The target is a glycosyltransferase from Escherichia coli.

Target sequence: MNDSSRSFSVLMSLYYKEDPVYLDSCFASLANQLLLPTEIVCVFDGPLNAELESVVFKWSEKLNITIVRLPVNVGLGNALNNGLAHCSFDIVARMDSDDICLPERFQKQIPLFLVIKTLYC

Starting nanobody, numbered sequentially along the chain: QVQLQESGGGLVQPGGSLRLSCAASGRSFSIYKASWFRQAPGKEREFVATAHWESSKTFYADSVQGRFTVSRDNAKNTVYLQMNSLKPEDTAVYYCAIHFWDDYYPGSLYWGQGTQVTVSS

The two are predicted to dock like this:
């Protein structure tokens, strides 16, 4: 009935110095959420190495990841602004590549945002 | 400029089937992702399905899993949504959205104008 209350984007940015072990744990925590993100927008802020790309592609088997490839590193703020344009939903949760979320994070957080709608103008 | 045209909506009885089409016009592109969304009156836009061509992965909302199928015809630059076992809860305006990659800038999200699907006895 209230499926719109569960649709949200996760937004994150990666650059070439990210730690692939931490990134793997980050995605694992997203896959373990009680309320799964509807999509993950993952910005490649400039070219990444093969190890980092392999982690993203591995998790793309289980998570709905949209990859936004930037040809050069433009910095975190600009990268996230570019990624935001690719988010399909009004609710966007920012996540750093080395964050680990408890399983109930989105189950608890997302309903709070449904009380405060962002009206499109 | 790219334009998306949805078609195939209409009135159908519960348990029936419809196939929606989303034809992209303009030029041939490196389209890596196409999505379907829906919006019922007074509700937020909701995710239905996404097909990722680079990985050959498709994701479905839980409410439609097993009943809806996304496909494409590359020769016609068209994406389809086959909807089977339709329920009154599937009543909504259905939108397609296409992402493509631009070598100089992040890809853009293009939206169709929507096609109405009504499921009622």
């Amino acid at each position: 009935m209230n499926d719109s209350s569960r649709s949200f984007s996760v937004l994150m940015s990666l650059y070439y110095k990210e730690d692939p072990v931490y990134l793997d744990s980050c995605f694992a925590s997203l896959a373990n959420q009680l309320l799964l993100p509807t999509e993950i927008v993952c910005v490649f802020d400039g070219p990444l190495n093969a190890e980092l790309e392999s982690v993203v592609f591995k998790w793309s088997e289980k998570l709905n990841i949209t990859i936004v490839r930037l040809p050069v590193n433009v910095g975190l703020g600009n990268a996230l602004n570019n990624g935001l344009a690719h988010c399909s939903f009004d609710i966007v949760a920012r996540m750093d590549s080395d964050d680990i979320c408890l399983p109930e994070r989105f189950q608890k957080q997302i309903p709070l945002f449904l009380v405060i709608k962002t009206l499109y103008c | 400029q790219v334009q998306l045209q949805e078609s195939g909506g209409g009135l159908v009885q519960p348990g029936g089937s419809l196939r929606l089409s989303c034809a992209a016009s303009g030029r041939s592109f490196s389209i890596y992702k196409a999505s379907w969304f829906r919006q019922a009156p007074g509700k937020e836009r909701e995710f239905v399905a996404t097909a990722h061509w680079e990985s050959s992965k498709t994701f479905y909302a839980d409410s439609v899993q097993g009943r809806f199928t996304v496909s494409r015809d590359n020769a016609k630059n068209t994406v389809y949504l086959q909807m089977n076992s339709l329920k009154p809860e599937d009543t909504a305006v259905y939108y397609c959205a296409i992402h493509f990659w631009d070598d100089y800038y992040p890809g853009s999200l293009y939206w169709g104008q929507g096609t109405q699907v009504t499921v009622s006895s």

All structures and outcomes here were computed, not measured, and real binding may differ.

## Mutant 1: G107H+S108Y

The model suggested that G107H+S108Y left recognition of the target about the same. In CDR3, position 107 hydrogen bonded to target H86 through its backbone before and after, and Y108 only grazed H86, as the serine had. Binder Y32 picked up packing against target T66 and I67 without a net benefit, so the starting design remained the running best.

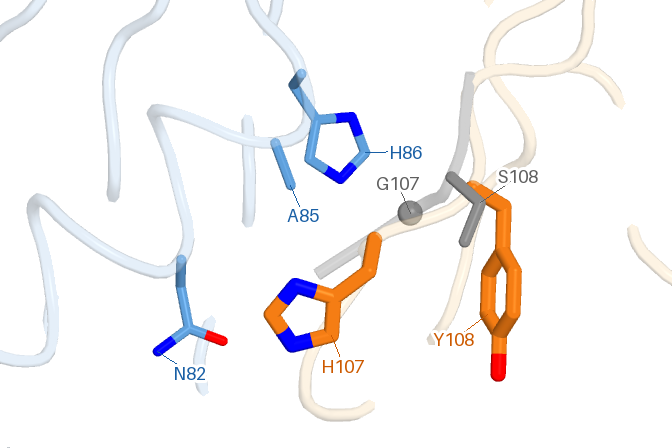
G107H+S108Y near target N82, A85 and H86, with old side chains gray, new ones orange and target residues blue. In every panel, a dashed line is a polar contact in that particular model; some don't hold up in repeat predictions, and the text doesn't count them.

## Mutant 2: S55T+K57T+L109H

When S55T+K57T+L109H was introduced, predicted binding improved, and this became the running best. In CDR2, S55 had lacked a steady partner, whereas T55, with its extra methyl group, lay against target F57 and S60. K57T gave up a salt bridge to target E61, but binder E54 gained one to target R69 and packed against target F57.

In CDR3, L109 had only brushed target A85, while H109 rested on target H86. The new contacts apparently outweighed the losses, which included binder G107's backbone bond to H86, though no single change can be credited.

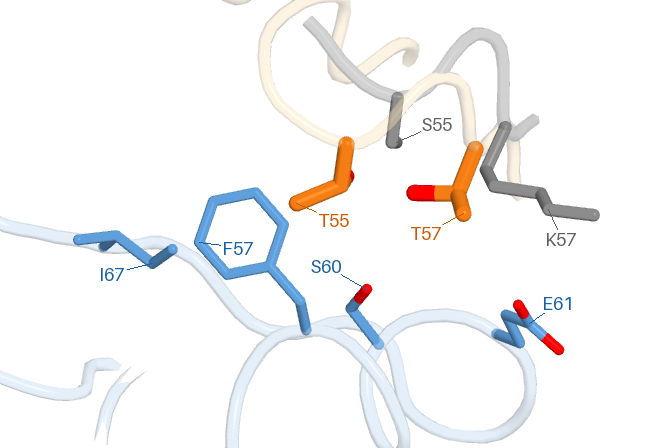
K57T+S55T beside target F57, S60, E61 and I67.

## Mutant 3: W101Y+P106Y

Following W101Y+P106Y, the complex showed severely impaired binding in the model, which could not place the nanobody reliably. In the running best, binder W101 had no steady contact and P106 only skimmed target N82 and H86, so the contacts do not explain so large a drop.

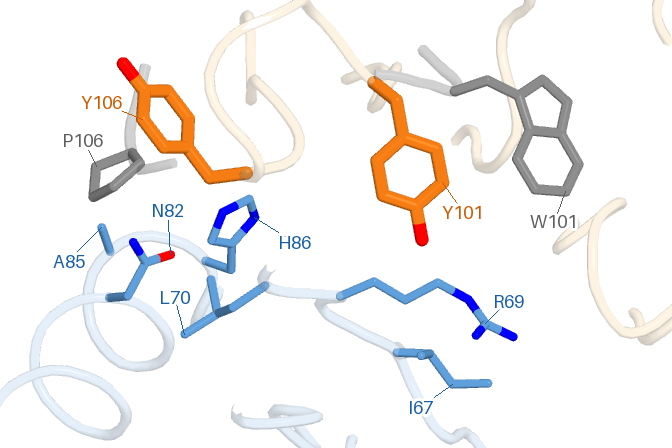
P106Y+W101Y with target I67, R69, L70, N82, A85 and H86.

## Mutant 4: H52N+F100I

Introduced into the running best, H52N+F100I produced a predicted gain in binding, and both changes were kept. Binder H52 had hydrogen bonded to target N64 and the I65 backbone while leaning on T66. The smaller N52 kept only the I65 bond, but binder K33 took up N64, H99 took up T66, and E54 reached target I67.

Asparagine may have let its neighbours settle against this target strand. Position 100 made no steady contact either way, although an indirect contribution is possible.

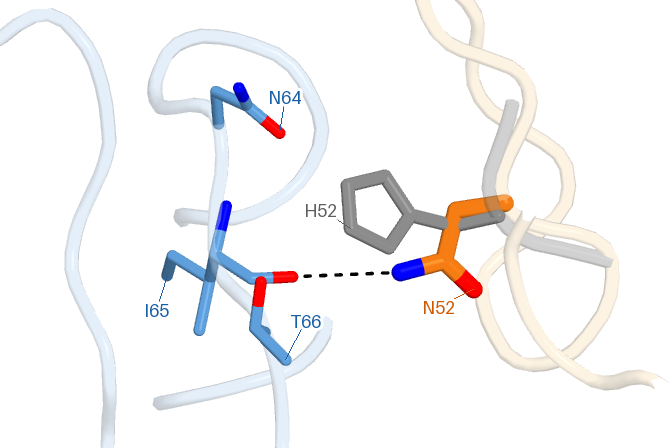
H52N beside target N64, I65 and T66.

## Mutant 5: E54I+S108Q

The model suggested that E54I+S108Q greatly hindered recognition, leaving no dependable binding mode. Binder E54 had lain against target F57 and I67 and paired with R69. Isoleucine offers a greasy surface but cannot make that salt bridge. Since binder S108 hardly met the target, the change at 54 was the likelier cause.

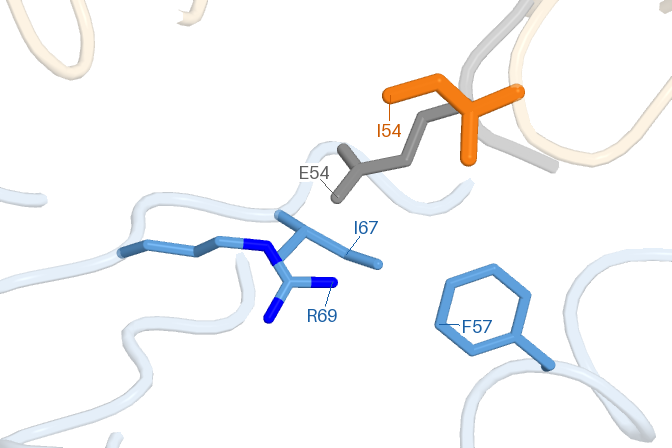
E54I with target F57, I67 and R69.

## Mutant 6: G107E+H109N

With G107E+H109N added to the running best, predicted binding declined. E107 touched target H86 as lightly as glycine had. N109 merely brushed target A85 and H86, where the histidine ring had packed against H86. Binder H99 also lost its hydrogen bond to H86 and its packing on target T66, suggesting that the ring at 109 helped seat this part of CDR3.

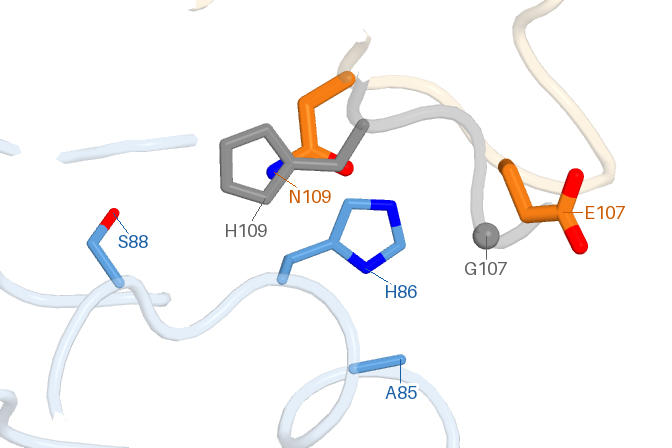
H109N+G107E near target A85, H86 and S88.

## Mutant 7: T55I+F59R+S108F

After T55I+F59R+S108F, modelled binding was far poorer, and the nanobody's placement became uncertain. Binder F59 had covered target K62, L63 and N64, so arginine would put a positive charge near a lysine in place of a flat ring. T55I also removed a hydroxyl and added bulk against target F57 and S60. Either change could have hurt, while binder S108 had little contact to lose.

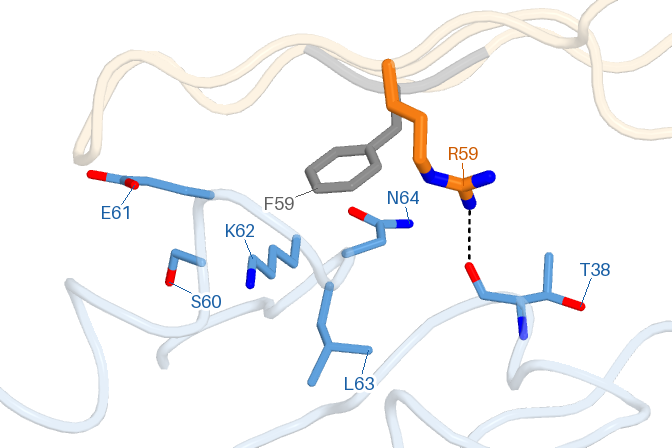
F59R among target T38, S60, E61, K62, L63 and N64.

## Mutant 8: K33R+E54D+T57S+S108V

Applied to the running best, K33R+E54D+T57S+S108V produced a large loss in predicted binding, with no trustworthy complex. In CDR1, K33 had hydrogen bonded to target N64 and T66, where arginine's broader tip might fit badly. Aspartate at 54 kept the charge but shortened the reach toward target R69, and T57S removed a methyl group near target S60. Geometry may matter as much as charge here, though the four changes cannot be separated.

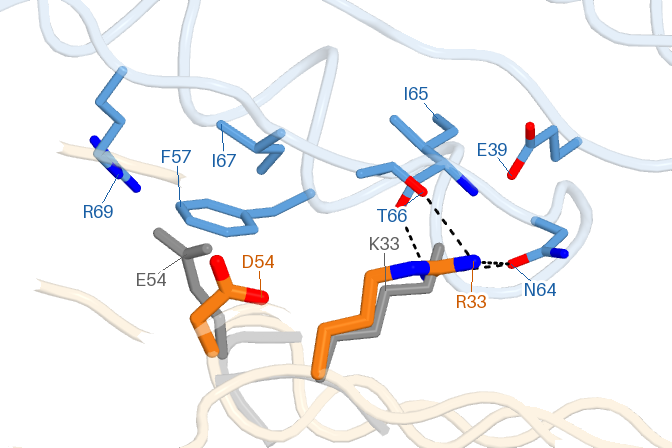
K33R+E54D with target E39, F57, N64, I65, T66, I67 and R69.

## Mutant 9: T57R+H99Y+G107E+S108G

According to the model, T57R+H99Y+G107E+S108G strongly hindered recognition. Binder H99 had bridged target T66 and H86, but Y99 kept only T66. R57 lay on target E61 instead of S60, E107 stayed marginal, and G108 gained a backbone hydrogen bond to H86.

Meanwhile, binder K33, N52 and E54 lost contacts with target T66, I65 and I67, respectively. The larger residues at 57 and 99 may have shifted the nanobody away from that strand.

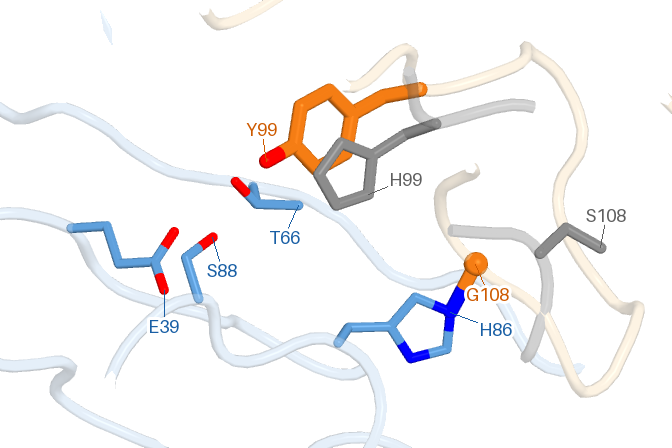
H99Y+S108G near target E39, T66, H86 and S88.

## Mutant 10: T50E+W101L+S108Y

When T50E+W101L+S108Y went into the running best, predicted binding fell sharply and no reliable arrangement emerged. The three original residues had only grazed target N64, R69 and H86, respectively, so lost contacts explain little. S108Y had been tolerated in mutant 1, which casts suspicion on the new charge at 50 or the missing aromatic ring at 101.

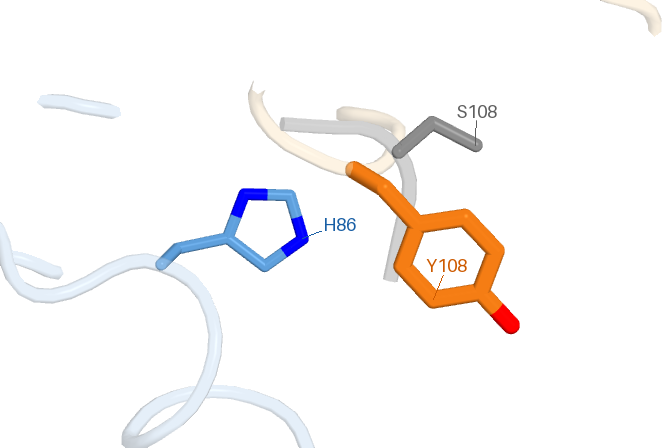
S108Y beside target H86.

## Mutant 11: E54K+T57W+G107A+H109Y

Following E54K+T57W+G107A+H109Y, computed binding was badly impaired, and the model could not settle on a complex. E54K put a positive charge where glutamate had paired with target R69, making repulsion a plausible cause. The larger rings at 57 and 109 could also have crowded target S60 and H86, which the smaller residues had already reached.

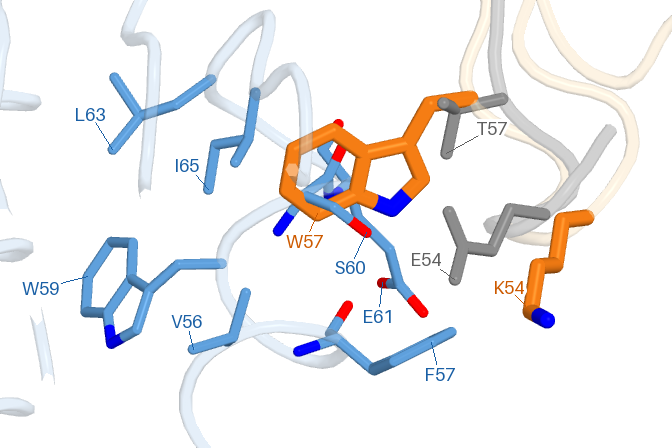
T57W+E54K with target V56, F57, W59, S60, E61, L63 and I65.

## Mutant 12: E54S+T55N+G107Q+H109N

In the running best, E54S+T55N+G107Q+H109N produced a loss in expected binding. S54 kept none of glutamate's contacts with target F57, I67 and R69, and N55 traded packing for hydrogen bonds to target S60. Q107 and N109 barely reached target H86, and binder H99 lost its bond to it, as in the earlier H109N mutant.

Binder K33 replaced N52 as the partner of the target I65 backbone but stopped packing on T66. The new hydrogen bonds apparently could not repay the lost packing and salt bridge.

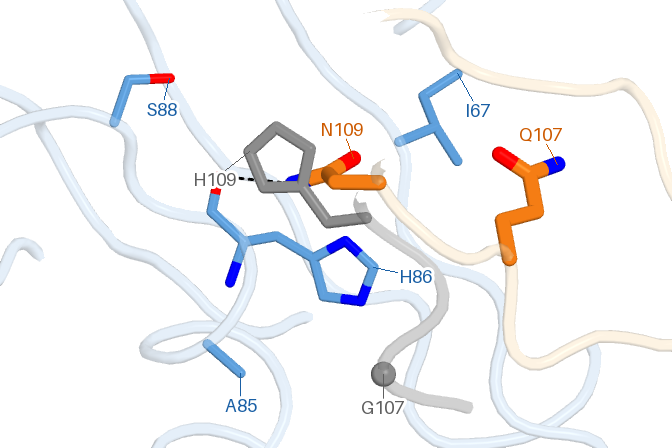
H109N+G107Q near target I67, A85, H86 and S88.

## Mutant 13: Y104S+Y105G+P106Y+S108Y

The model suggested that Y104S+Y105G+P106Y+S108Y enhanced recognition, making this the running best. Two tyrosines without steady contacts gave way to small residues that brushed target P71 and R69. Y106 packed against P71, a favorable pairing of aromatic and proline rings, whereas P106 had only skimmed target V68 and N82. Binder G107 regained its backbone bond to target H86, while Y108 stayed peripheral.

P106Y had also been part of the much poorer mutant 3, so its value probably depended on context, perhaps on smaller, more flexible neighbours.

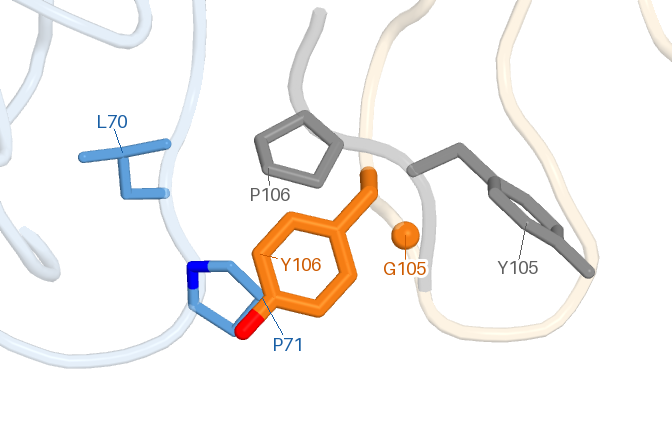
Y105G+P106Y beside target L70 and P71.

## Mutant 14: W101Y+G107A

When W101Y+G107A was introduced, predicted binding improved, and both changes were carried forward. Y101 lay against target R69 as the tryptophan had, and A107 retained the backbone bond to target H86. These unchanged contacts do not explain the gain. Alanine may have steadied the loop, or tyrosine may have suited the remodelled CDR3 better than the one in mutant 3.

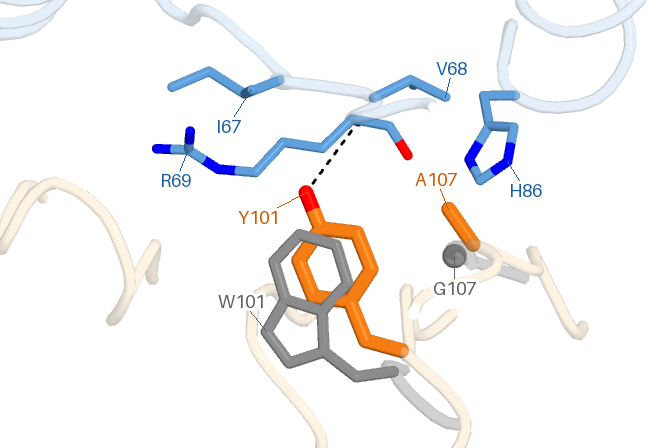
W101Y+G107A with target I67, V68, R69 and H86.

## Mutant 15: Y32M+T57N+G105L

Following Y32M+T57N+G105L, the complex showed weaker predicted binding. Binder Y32 had hydrogen bonded to the target I67 backbone, whereas methionine, lacking the hydroxyl, found no steady partner. N57 exchanged packing on target S60 and E61 for hydrogen bonds to S60.

L105 added no firm contact and may have distorted CDR3, since binder Y106 left target P71 and A107 lost its bond to target H86. Binder K33 also let go of the target I65 backbone.

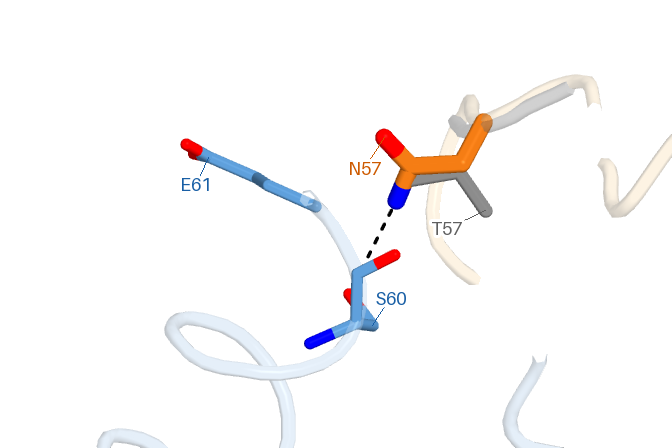
T57N beside target S60 and E61.

## Mutant 16: N52L+Y101R+A107G

Introduced into the running best, N52L+Y101R+A107G produced a large predicted loss in binding, with no credible docking. Leucine's side chain cannot reproduce asparagine's hydrogen bond to the target I65 backbone, and R101 would set a positive charge against target R69. These seem likelier causes than A107G, because glycine had previously made the same backbone bond to target H86.

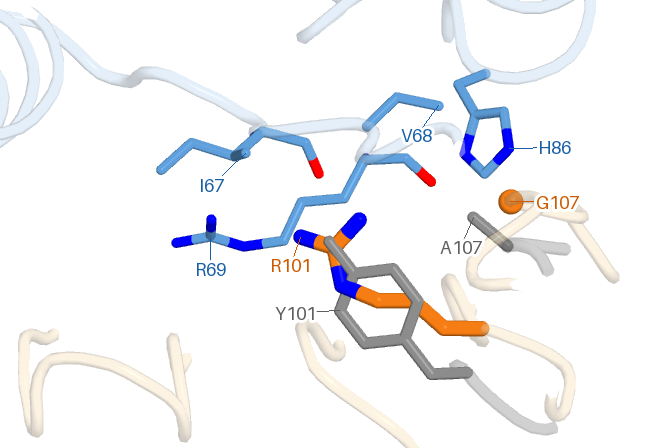
Y101R+A107G near target I67, V68, R69 and H86.

## What this target wants

Mutant 14 was the overall best, with a confidently modelled interface and far better predicted binding than the start.

Final sequence: QVQLQESGGGLVQPGGSLRLSCAASGRSFSIYKASWFRQAPGKEREFVATANWETSTTFYADSVQGRFTVSRDNAKNTVYLQMNSLKPEDTAVYYCAIHIYDDSGYAYHYWGQGTQVTVSS

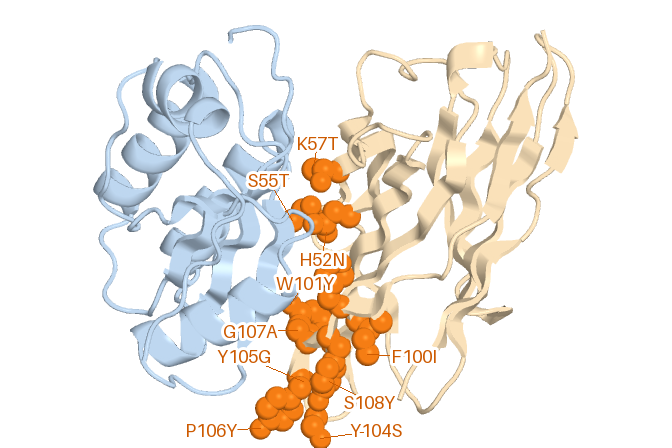
The whole final complex, with the target pale blue, the binder pale orange and side chains that differ from the start as orange spheres.

Along target N64 to I67, the predictions favor hydrogen bonding side chains: binder Y32, K33 and the compact N52. Target R69 is best served by glutamate at 54 and an aromatic ring at 101. The target helix carrying F57, S60 and E61 suits threonines at binder 55 and 57, with binder F59 covering target K62 to N64.

Around target H86, they favor histidines at 99 and 109 and a small residue bonding through its backbone at 107. Tyrosine at 106 suits target P71 when accompanied by small residues at 104 and 105. The unchanged framework completes the surface, with binder F37 and W111 at target S88, F47 at target T38 and E44 paired with target R6.

The predictions argue against removing the glutamate at 54, putting positive charge at 59 or 101, adding bulk at 57, replacing either histidine, or making 32 or 52 purely hydrophobic. Because every mutant combined several changes, each of these preferences remains an inference.